# Editing a minibinder against a NIPSNAP domain protein

The target was a NIPSNAP domain-containing protein from Hyphomicrobiales. Its binding site was a mostly helical surface bordered by strands, with exposed hydrophobic side chains flanked by arginines and glutamates. All structures and binding effects described here were computed, and none was measured.

Target sequence: MAIFEMRTYTIRVGLLQDYLNLYHAEGHAIHCRFLGPSVAWFCSEVGELNQVIMIWRYDSHQDREERRERLYADPGWLAFIPKTRAFIERMENRIVKPAFFSPLQ

Starting 85-residue minibinder: KKKLKLSKKKRKKFKKNVKEFAKFLEELLDDDDDDGDGDMDEDDIKLLKKFIKKAKKKLDDFDDEYLEKMYKAYKVWIEIKEENK

Predicted starting complex, target first:
């Protein structure tokens, strides 16, 4: 049964666009190569500011573990990670299942 | 078992570099001193620890191109650490 992972990163004040530029230039393609296309990728508009929200779909918890393990063994991904540490203040995640009526399954 | 094109000397050097990277990452994760998983994502830390374990134990499983790319990744970490003094 498919699961969805919603990851929310709070970015340091003033650095959101710089983080987006870095992620787009150096991380996004690698991220998608291992996890497949994201379901969605958002930035805060109203409410708690300076957040990015990304949603990934996996076929199962095992599929998530396997894809992420390969991602974190990729040299390009490991070279990207330390560049993000100055930007990210907090990371949160939530894993959910679609309700039977959800348009996303 | 098939021998790679790179010399044995160069392969040994790259294996040593990946092992240094694994030790470097291990030290960085310990310096956090975050027993309860404070500000860092526990899932990401778990995955980095898995990489460290593999890199310290199964160096012979890595081909030469992987070892070289991993060394380049390690150099990025060192450069960033030195820029922060």
């Amino acid at each position: 049964m498919a699961i969805f992972e919603m990851r929310t990163y709070t970015i340091r004040v003033g650095l959101l666009q710089d983080y987006l530029n870095l992620y787009h230039a150096e991380g996004h393609a690698i991220h998608c190569r291992f996890l497949g296309p994201s379901v969605a990728w958002f930035c805060s508009e109203v409410g708690e500011l300076n957040q990015v929200i990304m949603i990934w779909r996996y076929d199962s918890h095992q599929d998530r573990e396997e894809r992420r393990e390969r991602l974190y063994a990729d040299p390009g991904w490991l070279a990207f990670i330390p560049k993000t540490r100055a930007f990210i203040e907090r990371m949160e995640n939530r894993i959910v299942k679609p309700a039977f009526f959800s348009p996303l399954q | 078992k098939k021998k790679l094109k790179l010399s044995k000397k160069k392969r040994k050097k790259f294996k040593k570099n990946v092992k240094e990277f694994a030790k470097f990452l291990e030290e960085l994760l310990d310096d956090d001193d975050d027993d309860g998983d404070g500000d860092m994502d526990e899932d990401d830390i778990k995955l980095l620890k898995k990489f460290i374990k593999k890199a310290k134990k199964k160096l012979d499983d890595f081909d030469d191109e992987y070892l070289e790319k991993m060394y380049k990744a390690y150099k990025v970490w060192i450069e960033i650490k030195e820029e922060n003094k």

At the outset, the binder's Asp41, Asp43 and Asp44 engaged the target's Arg7, Arg64 and Arg68. Leucines in binder helix 3 lay against target Tyr72, while helix 4 covered the target surface from Pro75 to Lys83. Each variant was compared with its parent, the best design up to that point.

## 1. Methionine 40 to glutamine, aspartate 43 to isoleucine

Predicted affinity fell sharply on changing methionine 40 to glutamine and aspartate 43 to isoleucine. In the parent, loop residue Met40 had no stable target partner, while Asp43 in helix 3 formed a salt bridge with target Arg64, despite lying near target Glu5. The variant could not be placed reliably on the target. Losing the bridge may have contributed, but the edits could not be separated.

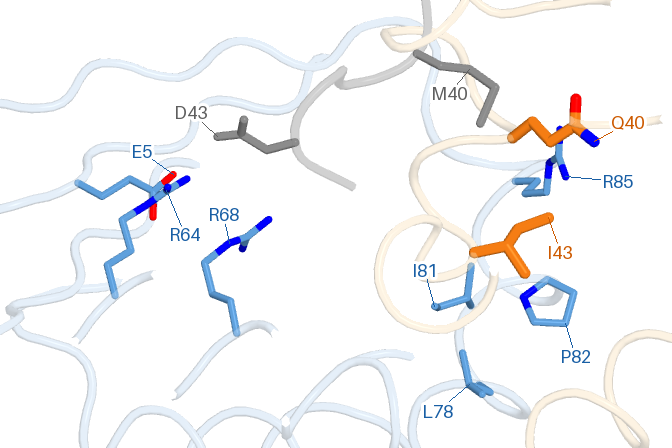
Aspartate 43 to isoleucine and methionine 40 to glutamine, overlaid on the parent's pose near target Arg64, Arg68 and Ile81, with old side chains gray, new ones orange and target residues blue. These views use one predicted model apiece and draw its polar contacts as dashes; the text counts only contacts that most of the models share.

## 2. Phenylalanine 21 to histidine, leucine 47 to tryptophan

Changing phenylalanine 21 to histidine and leucine 47 to tryptophan was predicted to destabilize the complex severely. Phe21 in helix 1 had rested against target Leu78, and Leu47 in helix 3 against target Arg68, Glu69 and Tyr72. No dependable binding mode emerged. Tryptophan may have been too bulky for the leucine's space, or histidine too polar for a hydrophobic partner.

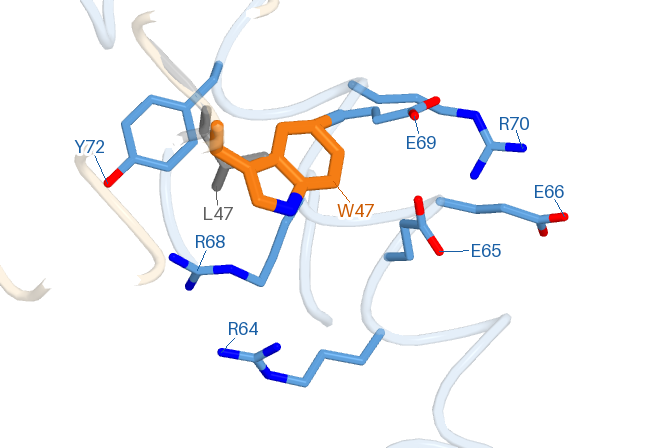
Leucine 47 to tryptophan beside target Arg68, Glu69 and Tyr72.

## 3. Aspartate 43 to asparagine

The predicted effect of aspartate 43 to asparagine alone was strongly negative. Asparagine keeps roughly the shape of aspartate but lacks the charge that paired with target Arg64, and the binder's placement became uncertain. Attraction to the arginine probably outweighed any repulsion from target Glu5, which would also fit the earlier isoleucine result.

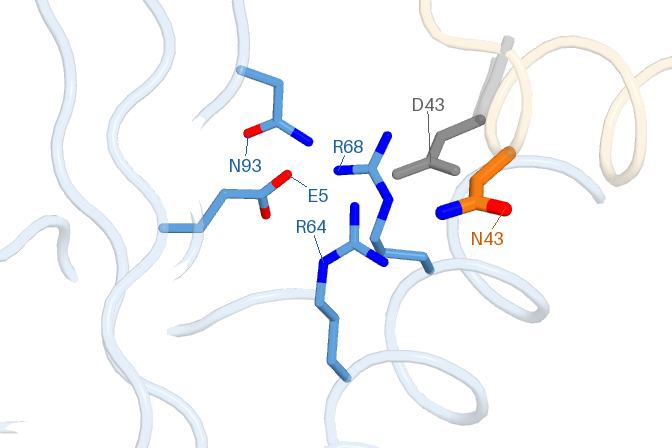
Aspartate 43 to asparagine among target Glu5, Arg64, Arg68 and Asn93.

## 4. Aspartate 39 to tryptophan

With aspartate 39 to tryptophan, predicted binding was improved. The aspartate, in the loop before helix 3, had only grazed target Glu89 and Met91. Tryptophan instead settled against target Ile81, Pro82 and Arg85, although binder Ile80 lost contact with target Lys83. A broad indole ring suits both nonpolar side chains and the flank of an arginine, so added surface burial probably explained the gain. This variant became the parent.

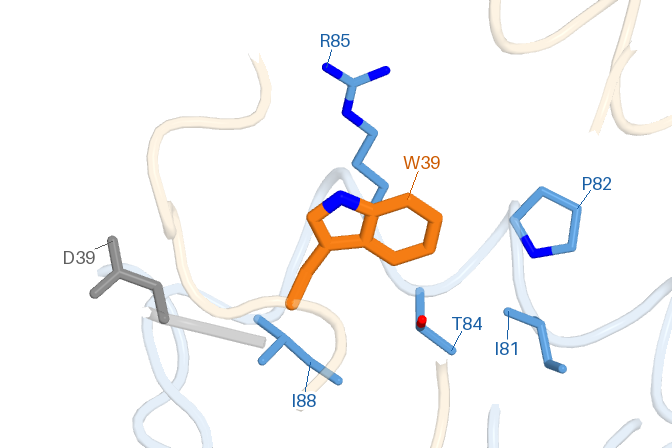
Aspartate 39 to tryptophan near target Ile81, Pro82 and Arg85, with the old binder overlaid on the new pose.

## 5. Tryptophan 39 to glutamine, valine 76 to methionine

Tryptophan 39 to glutamine with valine 76 to methionine was predicted to be very harmful. The edits removed the ring covering target Ile81, Pro82 and Arg85 and lengthened a helix 4 side chain that had met target Ala79 and Lys83. The modelled complex was too uncertain to show new contacts, and either edit could have been responsible.

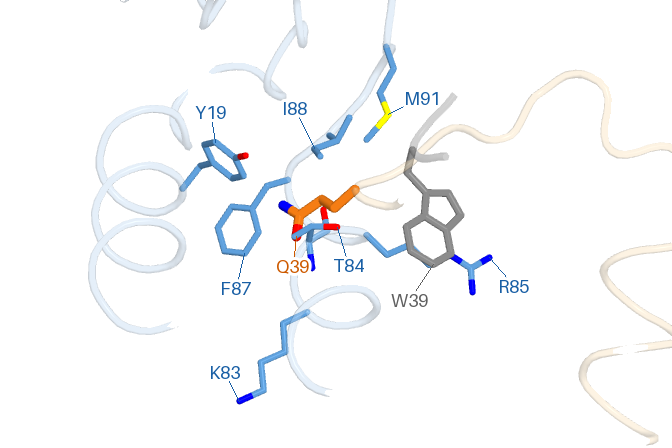
Tryptophan 39 to glutamine, overlaid on the parent's pose near target Arg85, Ile88 and Met91.

## 6. Methionine 40 to lysine

Changing methionine 40 to lysine greatly reduced predicted binding. The methionine had only brushed target Ile81 and Met91, yet the variant had no reliable docking position. Such light contacts did not explain so large an effect. Perhaps a charge was costly beside these nonpolar residues, or methionine helped shape the binder's loop.

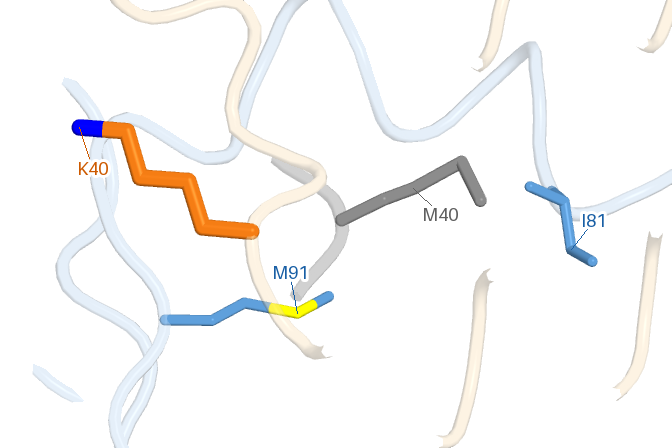
Methionine 40 to lysine, overlaid on the parent's pose beside target Ile81 and Met91.

## 7. Aspartate 41 to valine, tyrosine 66 to glutamate

Predicted affinity dropped steeply with aspartate 41 to valine and tyrosine 66 to glutamate. Loop residue Asp41 had paired with target Arg7. Tyr66 in helix 4 had hydrogen-bonded to the backbone of target Ala73 and leaned on target Pro75. Valine cannot form a salt bridge, and charged glutamate offers neither a ring nor a side-chain donor, so either might explain why no convincing complex emerged.

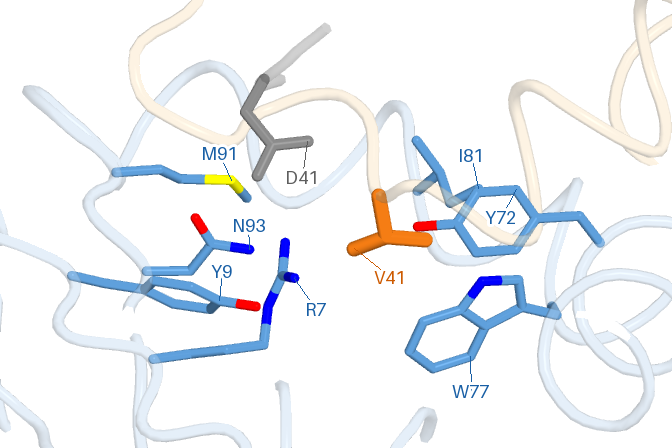
Aspartate 41 to valine, overlaid on the parent's pose near target Arg7, Tyr72 and Met91.

## 8. Aspartate 44 to phenylalanine, leucine 48 to tyrosine

Together, aspartate 44 to phenylalanine and leucine 48 to tyrosine had a negative predicted effect. Both original helix 3 residues had contacted target Tyr72, and Asp44 had also hydrogen-bonded to it and bridged to target Arg7 and Arg68. Phe44 gave up those polar bonds and lay against target Tyr72 and Ile81, while Tyr48 met target Leu78. Binder Trp39 lost its hold on target Ile81 and Pro82, suggesting that the new rings crowded it out.

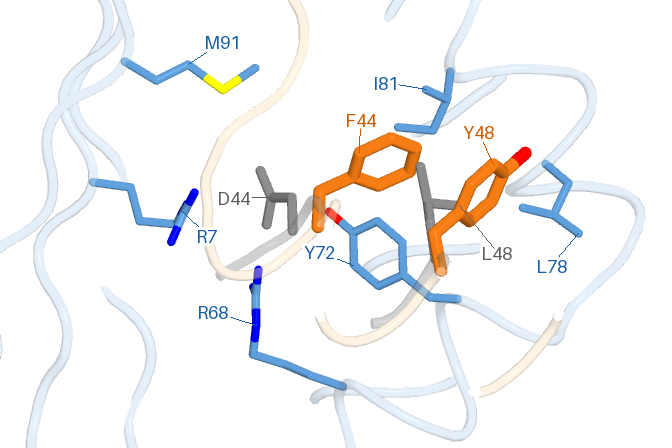
Aspartate 44 to phenylalanine and leucine 48 to tyrosine around target Tyr72, Leu78 and Ile81.

## 9. Glycine 38 to arginine, tyrosine 66 to glutamate

Glycine 38 to arginine plus tyrosine 66 to glutamate was predicted to destabilize the complex. In the loop, Arg38 kept glycine's main-chain hydrogen bond with target Met91, and binder Met40 gained contact with target Ile81. Glu66, however, lost the bond to target Ala73 and scarcely reached target Pro75. The visible losses pointed toward position 66, though they did not isolate it.

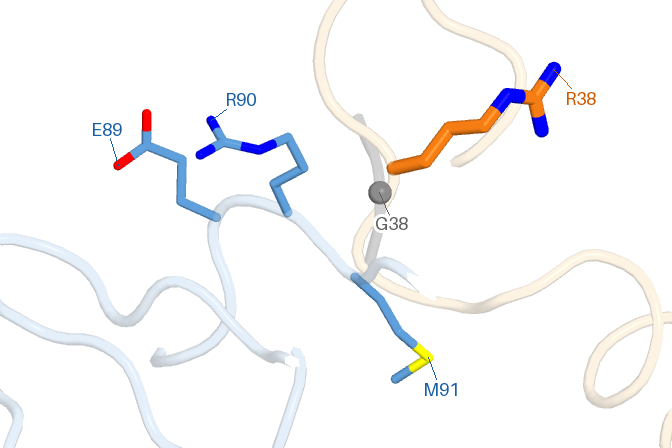
Glycine 38 to arginine alongside target Glu89, Arg90 and Met91.

## 10. Aspartate 37 to alanine, leucine 47 to glutamate

Predicted binding was much reduced by aspartate 37 to alanine with leucine 47 to glutamate. Asp37, at the end of helix 2, had merely skimmed target Arg85, Ile88 and Glu89, whereas Leu47 had nestled against target Arg68, Glu69 and Tyr72. The variant's position was unresolved. Replacing a hydrophobic contact with an acid beside target Glu69 was one plausible cause.

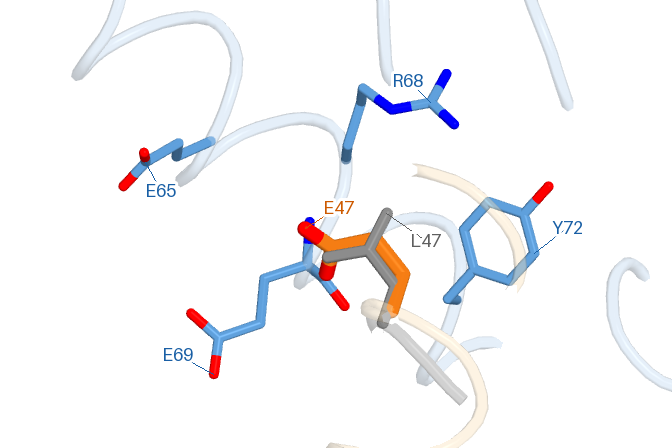
Leucine 47 to glutamate among target Glu65, Arg68, Glu69 and Tyr72.

## 11. Tryptophan 39 to glutamate, lysine 69 to phenylalanine

For tryptophan 39 to glutamate and lysine 69 to phenylalanine, the predicted effect was strongly negative. Glu39 formed a salt bridge with target Arg85 in place of the indole's packing, and Phe69 in helix 4 met target Pro75 as lysine had. Binder Phe21 gained contact with target Leu78, but binder Asp43 lost a bridge to target Arg68, and binder Val76 left target Lys83. The new charge pair apparently could not offset these losses.

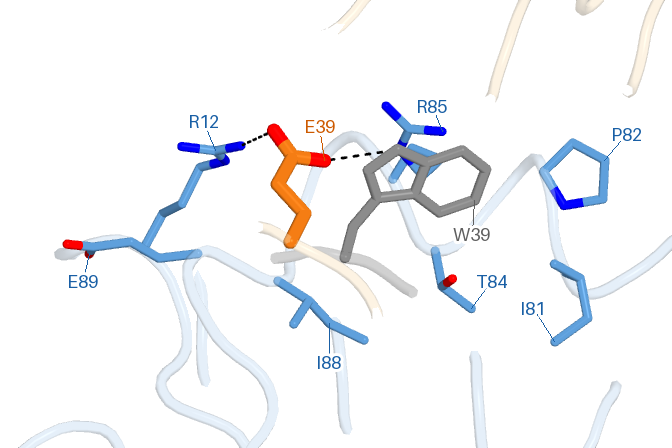
Tryptophan 39 to glutamate near target Ile81, Pro82 and Arg85.

## 12. Methionine 70 to tyrosine

Predicted affinity fell on changing methionine 70 to tyrosine. This helix 4 position kept its contacts with target Pro75 and Leu78 and added a hydrogen bond to the backbone of target Ala73, a residue that binder Phe51 now also touched. Meanwhile, binder Val76 lost target Ala79. The contacts gave no clear explanation, although the rigid ring may have disturbed the seating of helix 4.

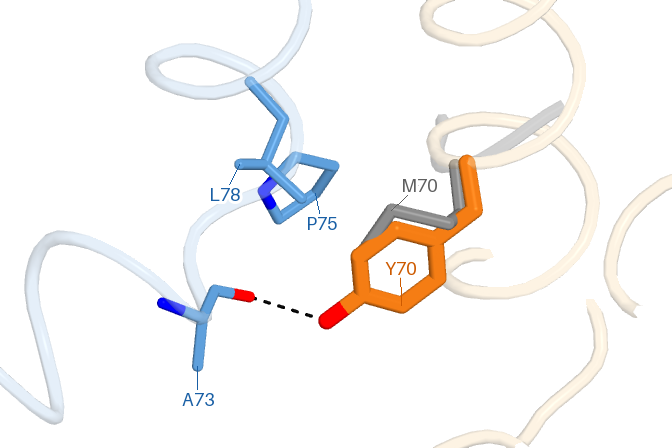
Methionine 70 to tyrosine beside target Ala73, Pro75 and Leu78.

## 13. Tryptophan 39 to valine, leucine 48 to arginine

Changing tryptophan 39 to valine and leucine 48 to arginine was predicted to be highly destabilizing. No trustworthy arrangement of the chains was found. Valine was probably too small to span target Ile81, Pro82 and Arg85, while arginine brought a charge to leucine's place against target Tyr72. Their separate costs remained unknown.

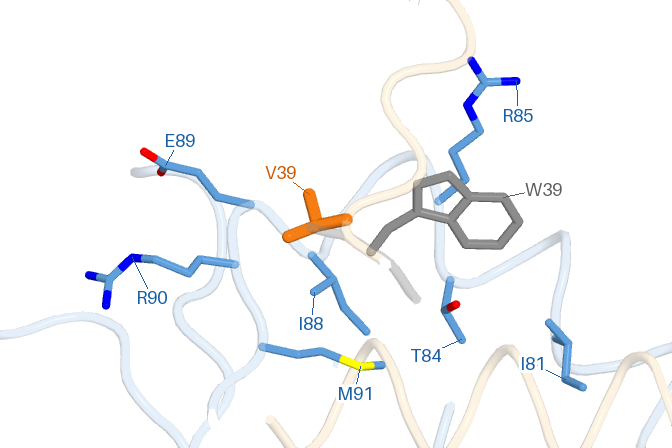
Tryptophan 39 to valine, overlaid on the parent's pose near target Ile81, Arg85 and Ile88.

## 14. Leucine 28 to aspartate, lysine 46 to arginine

Predicted affinity rose with leucine 28 to aspartate and lysine 46 to arginine. Position 28 in helix 1 had no lasting target contact before or after. In helix 3, Lys46 had also lacked a partner, but Arg46 formed a salt bridge with target Glu65, perhaps through its longer reach. Binder Asp32 gained a bridge to target Arg85, binder Met40 met target Ile81, and binder Asp43 no longer lay close to target Glu5. Better charge matching was a reasonable explanation, though neither edit was tested alone. Both were carried into the new parent.

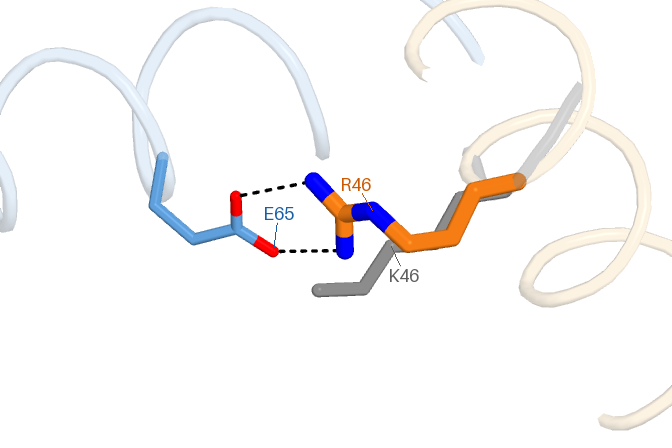
Lysine 46 to arginine beside target Glu65.

## 15. Methionine 40 to leucine, tyrosine 66 to serine

Methionine 40 to leucine with tyrosine 66 to serine sharply reduced predicted binding. Where methionine had rested on target Ile81, Leu40 made only glancing contact with it and target Met91. Ser66 lost the hydrogen bond to target Ala73 and most contact with target Pro75. The binder's Met70 and Ala73 also left target Leu78, and its Asp32 lost target Arg85, suggesting a loosening that spread beyond the edited positions.

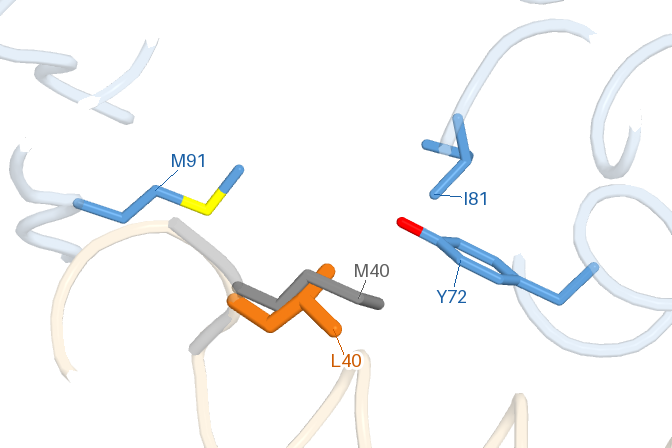
Methionine 40 to leucine near target Tyr72, Ile81 and Met91.

## 16. Glycine 38 to aspartate, alanine 73 to leucine

The pairing of glycine 38 to aspartate and alanine 73 to leucine was predicted to be very harmful. Asp38 kept the main-chain bond to target Met91 and added another to target Glu89, while Leu73 retained alanine's contacts with target Leu78 and Ala79. However, binder Tyr66 lost both target Ala73 and Pro75, and binder Asp32 lost its bridge to target Arg85. The larger leucine may have propped helix 4 away from the surface.

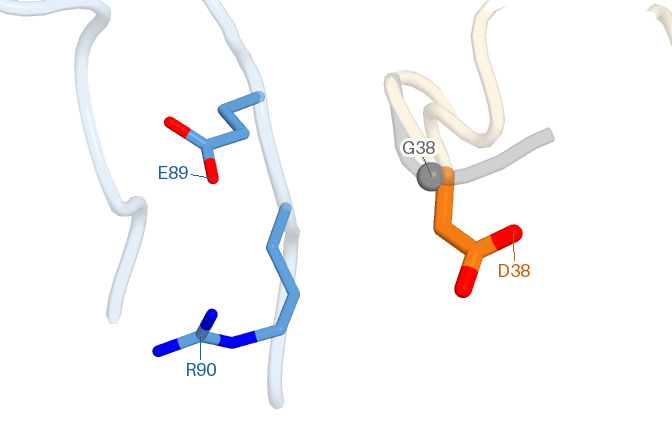
Glycine 38 to aspartate next to target Glu89 and Arg90.

## 17. Glycine 38 to phenylalanine, leucine 47 to valine

Predicted binding was essentially unchanged by glycine 38 to phenylalanine and leucine 47 to valine. Val47 preserved leucine's contacts with target Arg68, Glu69 and Tyr72, while Phe38 lost the main-chain bond to target Met91. Target Tyr72 gained contact with binder Phe51 but lost its hydrogen bond to binder Asp44. Binder Asp32 also lost target Arg85, and binder Arg46 approached the like-charged target Arg64. These shifts may have been minor or offsetting, and the parent was retained.

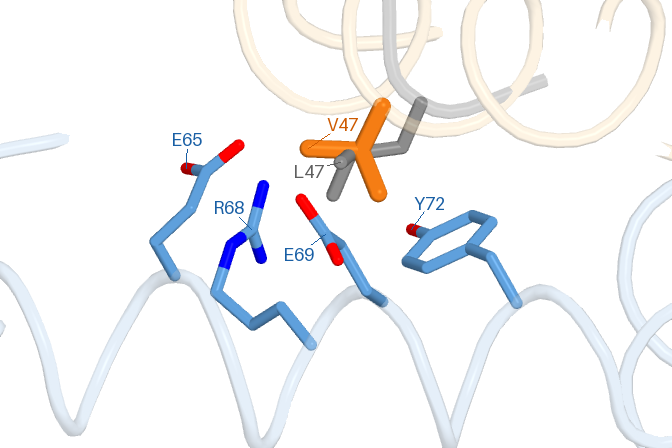
Leucine 47 to valine among target Glu65, Arg68, Glu69 and Tyr72.

## 18. Aspartate 44 to methionine, lysine 49 to arginine

Aspartate 44 to methionine with lysine 49 to arginine was predicted to stabilize the complex. Met44 lay against target Tyr72 and Met91, giving up the hydrogen bond to that tyrosine and the bridges to target Arg7 and Arg68. Position 49 in helix 3 had no persistent target contact either way. Binder Phe21 regained target Leu78 and binder Arg46 neared target Arg64, while binder Asp32 and Met40 lost target Arg85 and Ile81, respectively.

Flexible methionine may have fitted this partly hydrophobic spot without displacing binder Trp39, which had lost contacts in the Phe44 variant. Each of those variants included another edit, so this remained an inference. Met44 and Arg49 both entered the parent.

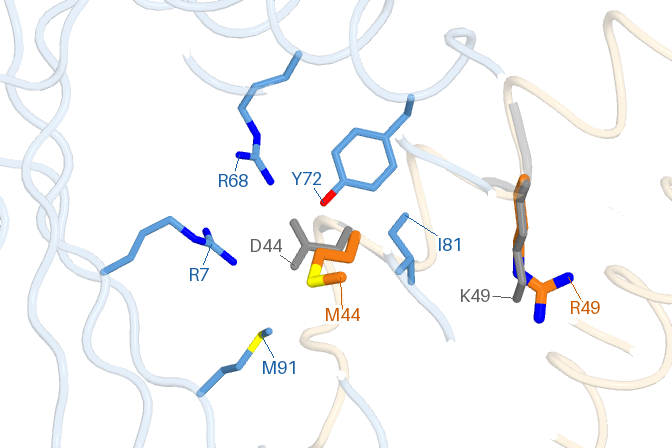
Aspartate 44 to methionine and lysine 49 to arginine, with target Arg7, Arg68, Tyr72 and Met91.

## 19. Phenylalanine 21 to leucine, glycine 38 to alanine

The predicted effect of phenylalanine 21 to leucine and glycine 38 to alanine was negative. Leu21 no longer held contact with target Leu78, and Ala38 lost the main-chain bond, only skirting target Ile88 through Met91. Since the Phe38 variant had lost that bond at no net cost, the shorter side chain at 21 was a plausible but unproven cause.

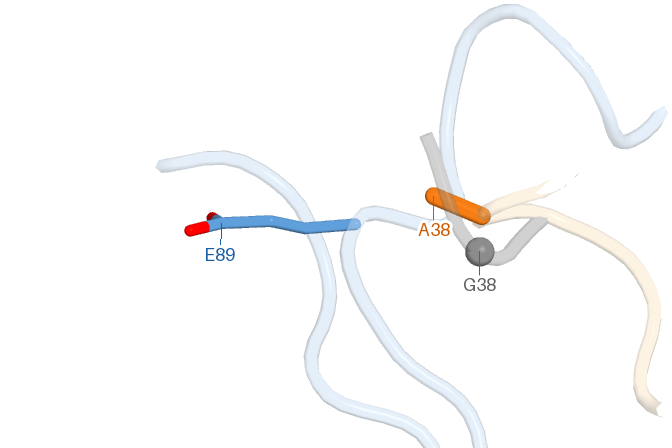
Glycine 38 to alanine beside target Glu89.

## What this target wants from a binder

The best design was variant 18, with predicted binding greatly improved over the start and a confidently modelled interface. It carried leucine 28 to aspartate, aspartate 39 to tryptophan, aspartate 44 to methionine, lysine 46 to arginine and lysine 49 to arginine.

Final sequence: KKKLKLSKKKRKKFKKNVKEFAKFLEEDLDDDDDDGDGWMDEDMIRLLRKFIKKAKKKLDDFDDEYLEKMYKAYKVWIEIKEENK

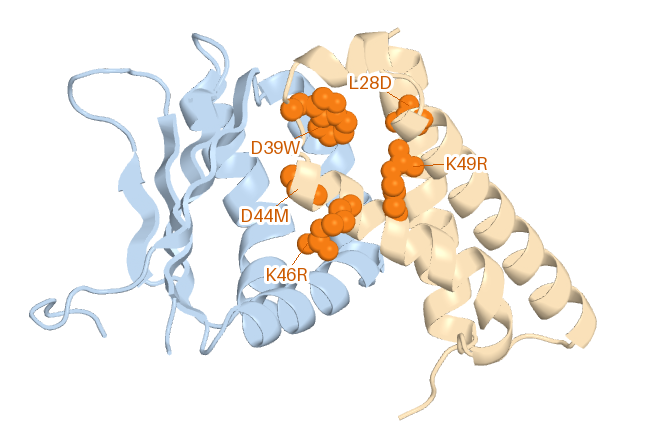
The whole final complex, with the target pale blue, the binder pale orange and side chains that differ from the start as orange spheres.

The predictions favored well-fitted hydrophobic contacts edged by complementary charges. The clearest support, from single edits, was for tryptophan at binder position 39 over target Ile81, Pro82 and Arg85, an acid at 43 facing target Arg64 and Arg68, and methionine over lysine at 40. Paired edits gave more tentative support to methionine at 44 against target Tyr72 and Met91, arginine at 46 opposite target Glu65, and aspartate at 41 opposite target Arg7.

Around target Tyr72, the favored designs kept aliphatic side chains at binder positions 47 and 48. Around target Pro75 and Leu78, they kept the binder's aromatic Phe21 and Tyr66, flexible Met70 and small Ala73. Binder Trp77 and Ile80 covered target Pro82 but were never edited.

The predictions argued against neutralizing binder position 43, putting lysine at 40 or tyrosine at 70 and, less directly, removing the rings at 39 or 66 or adding bulk or charge at 47 and 48. An extra hydrogen bond or salt bridge did not ensure higher predicted affinity, particularly when packing was lost elsewhere.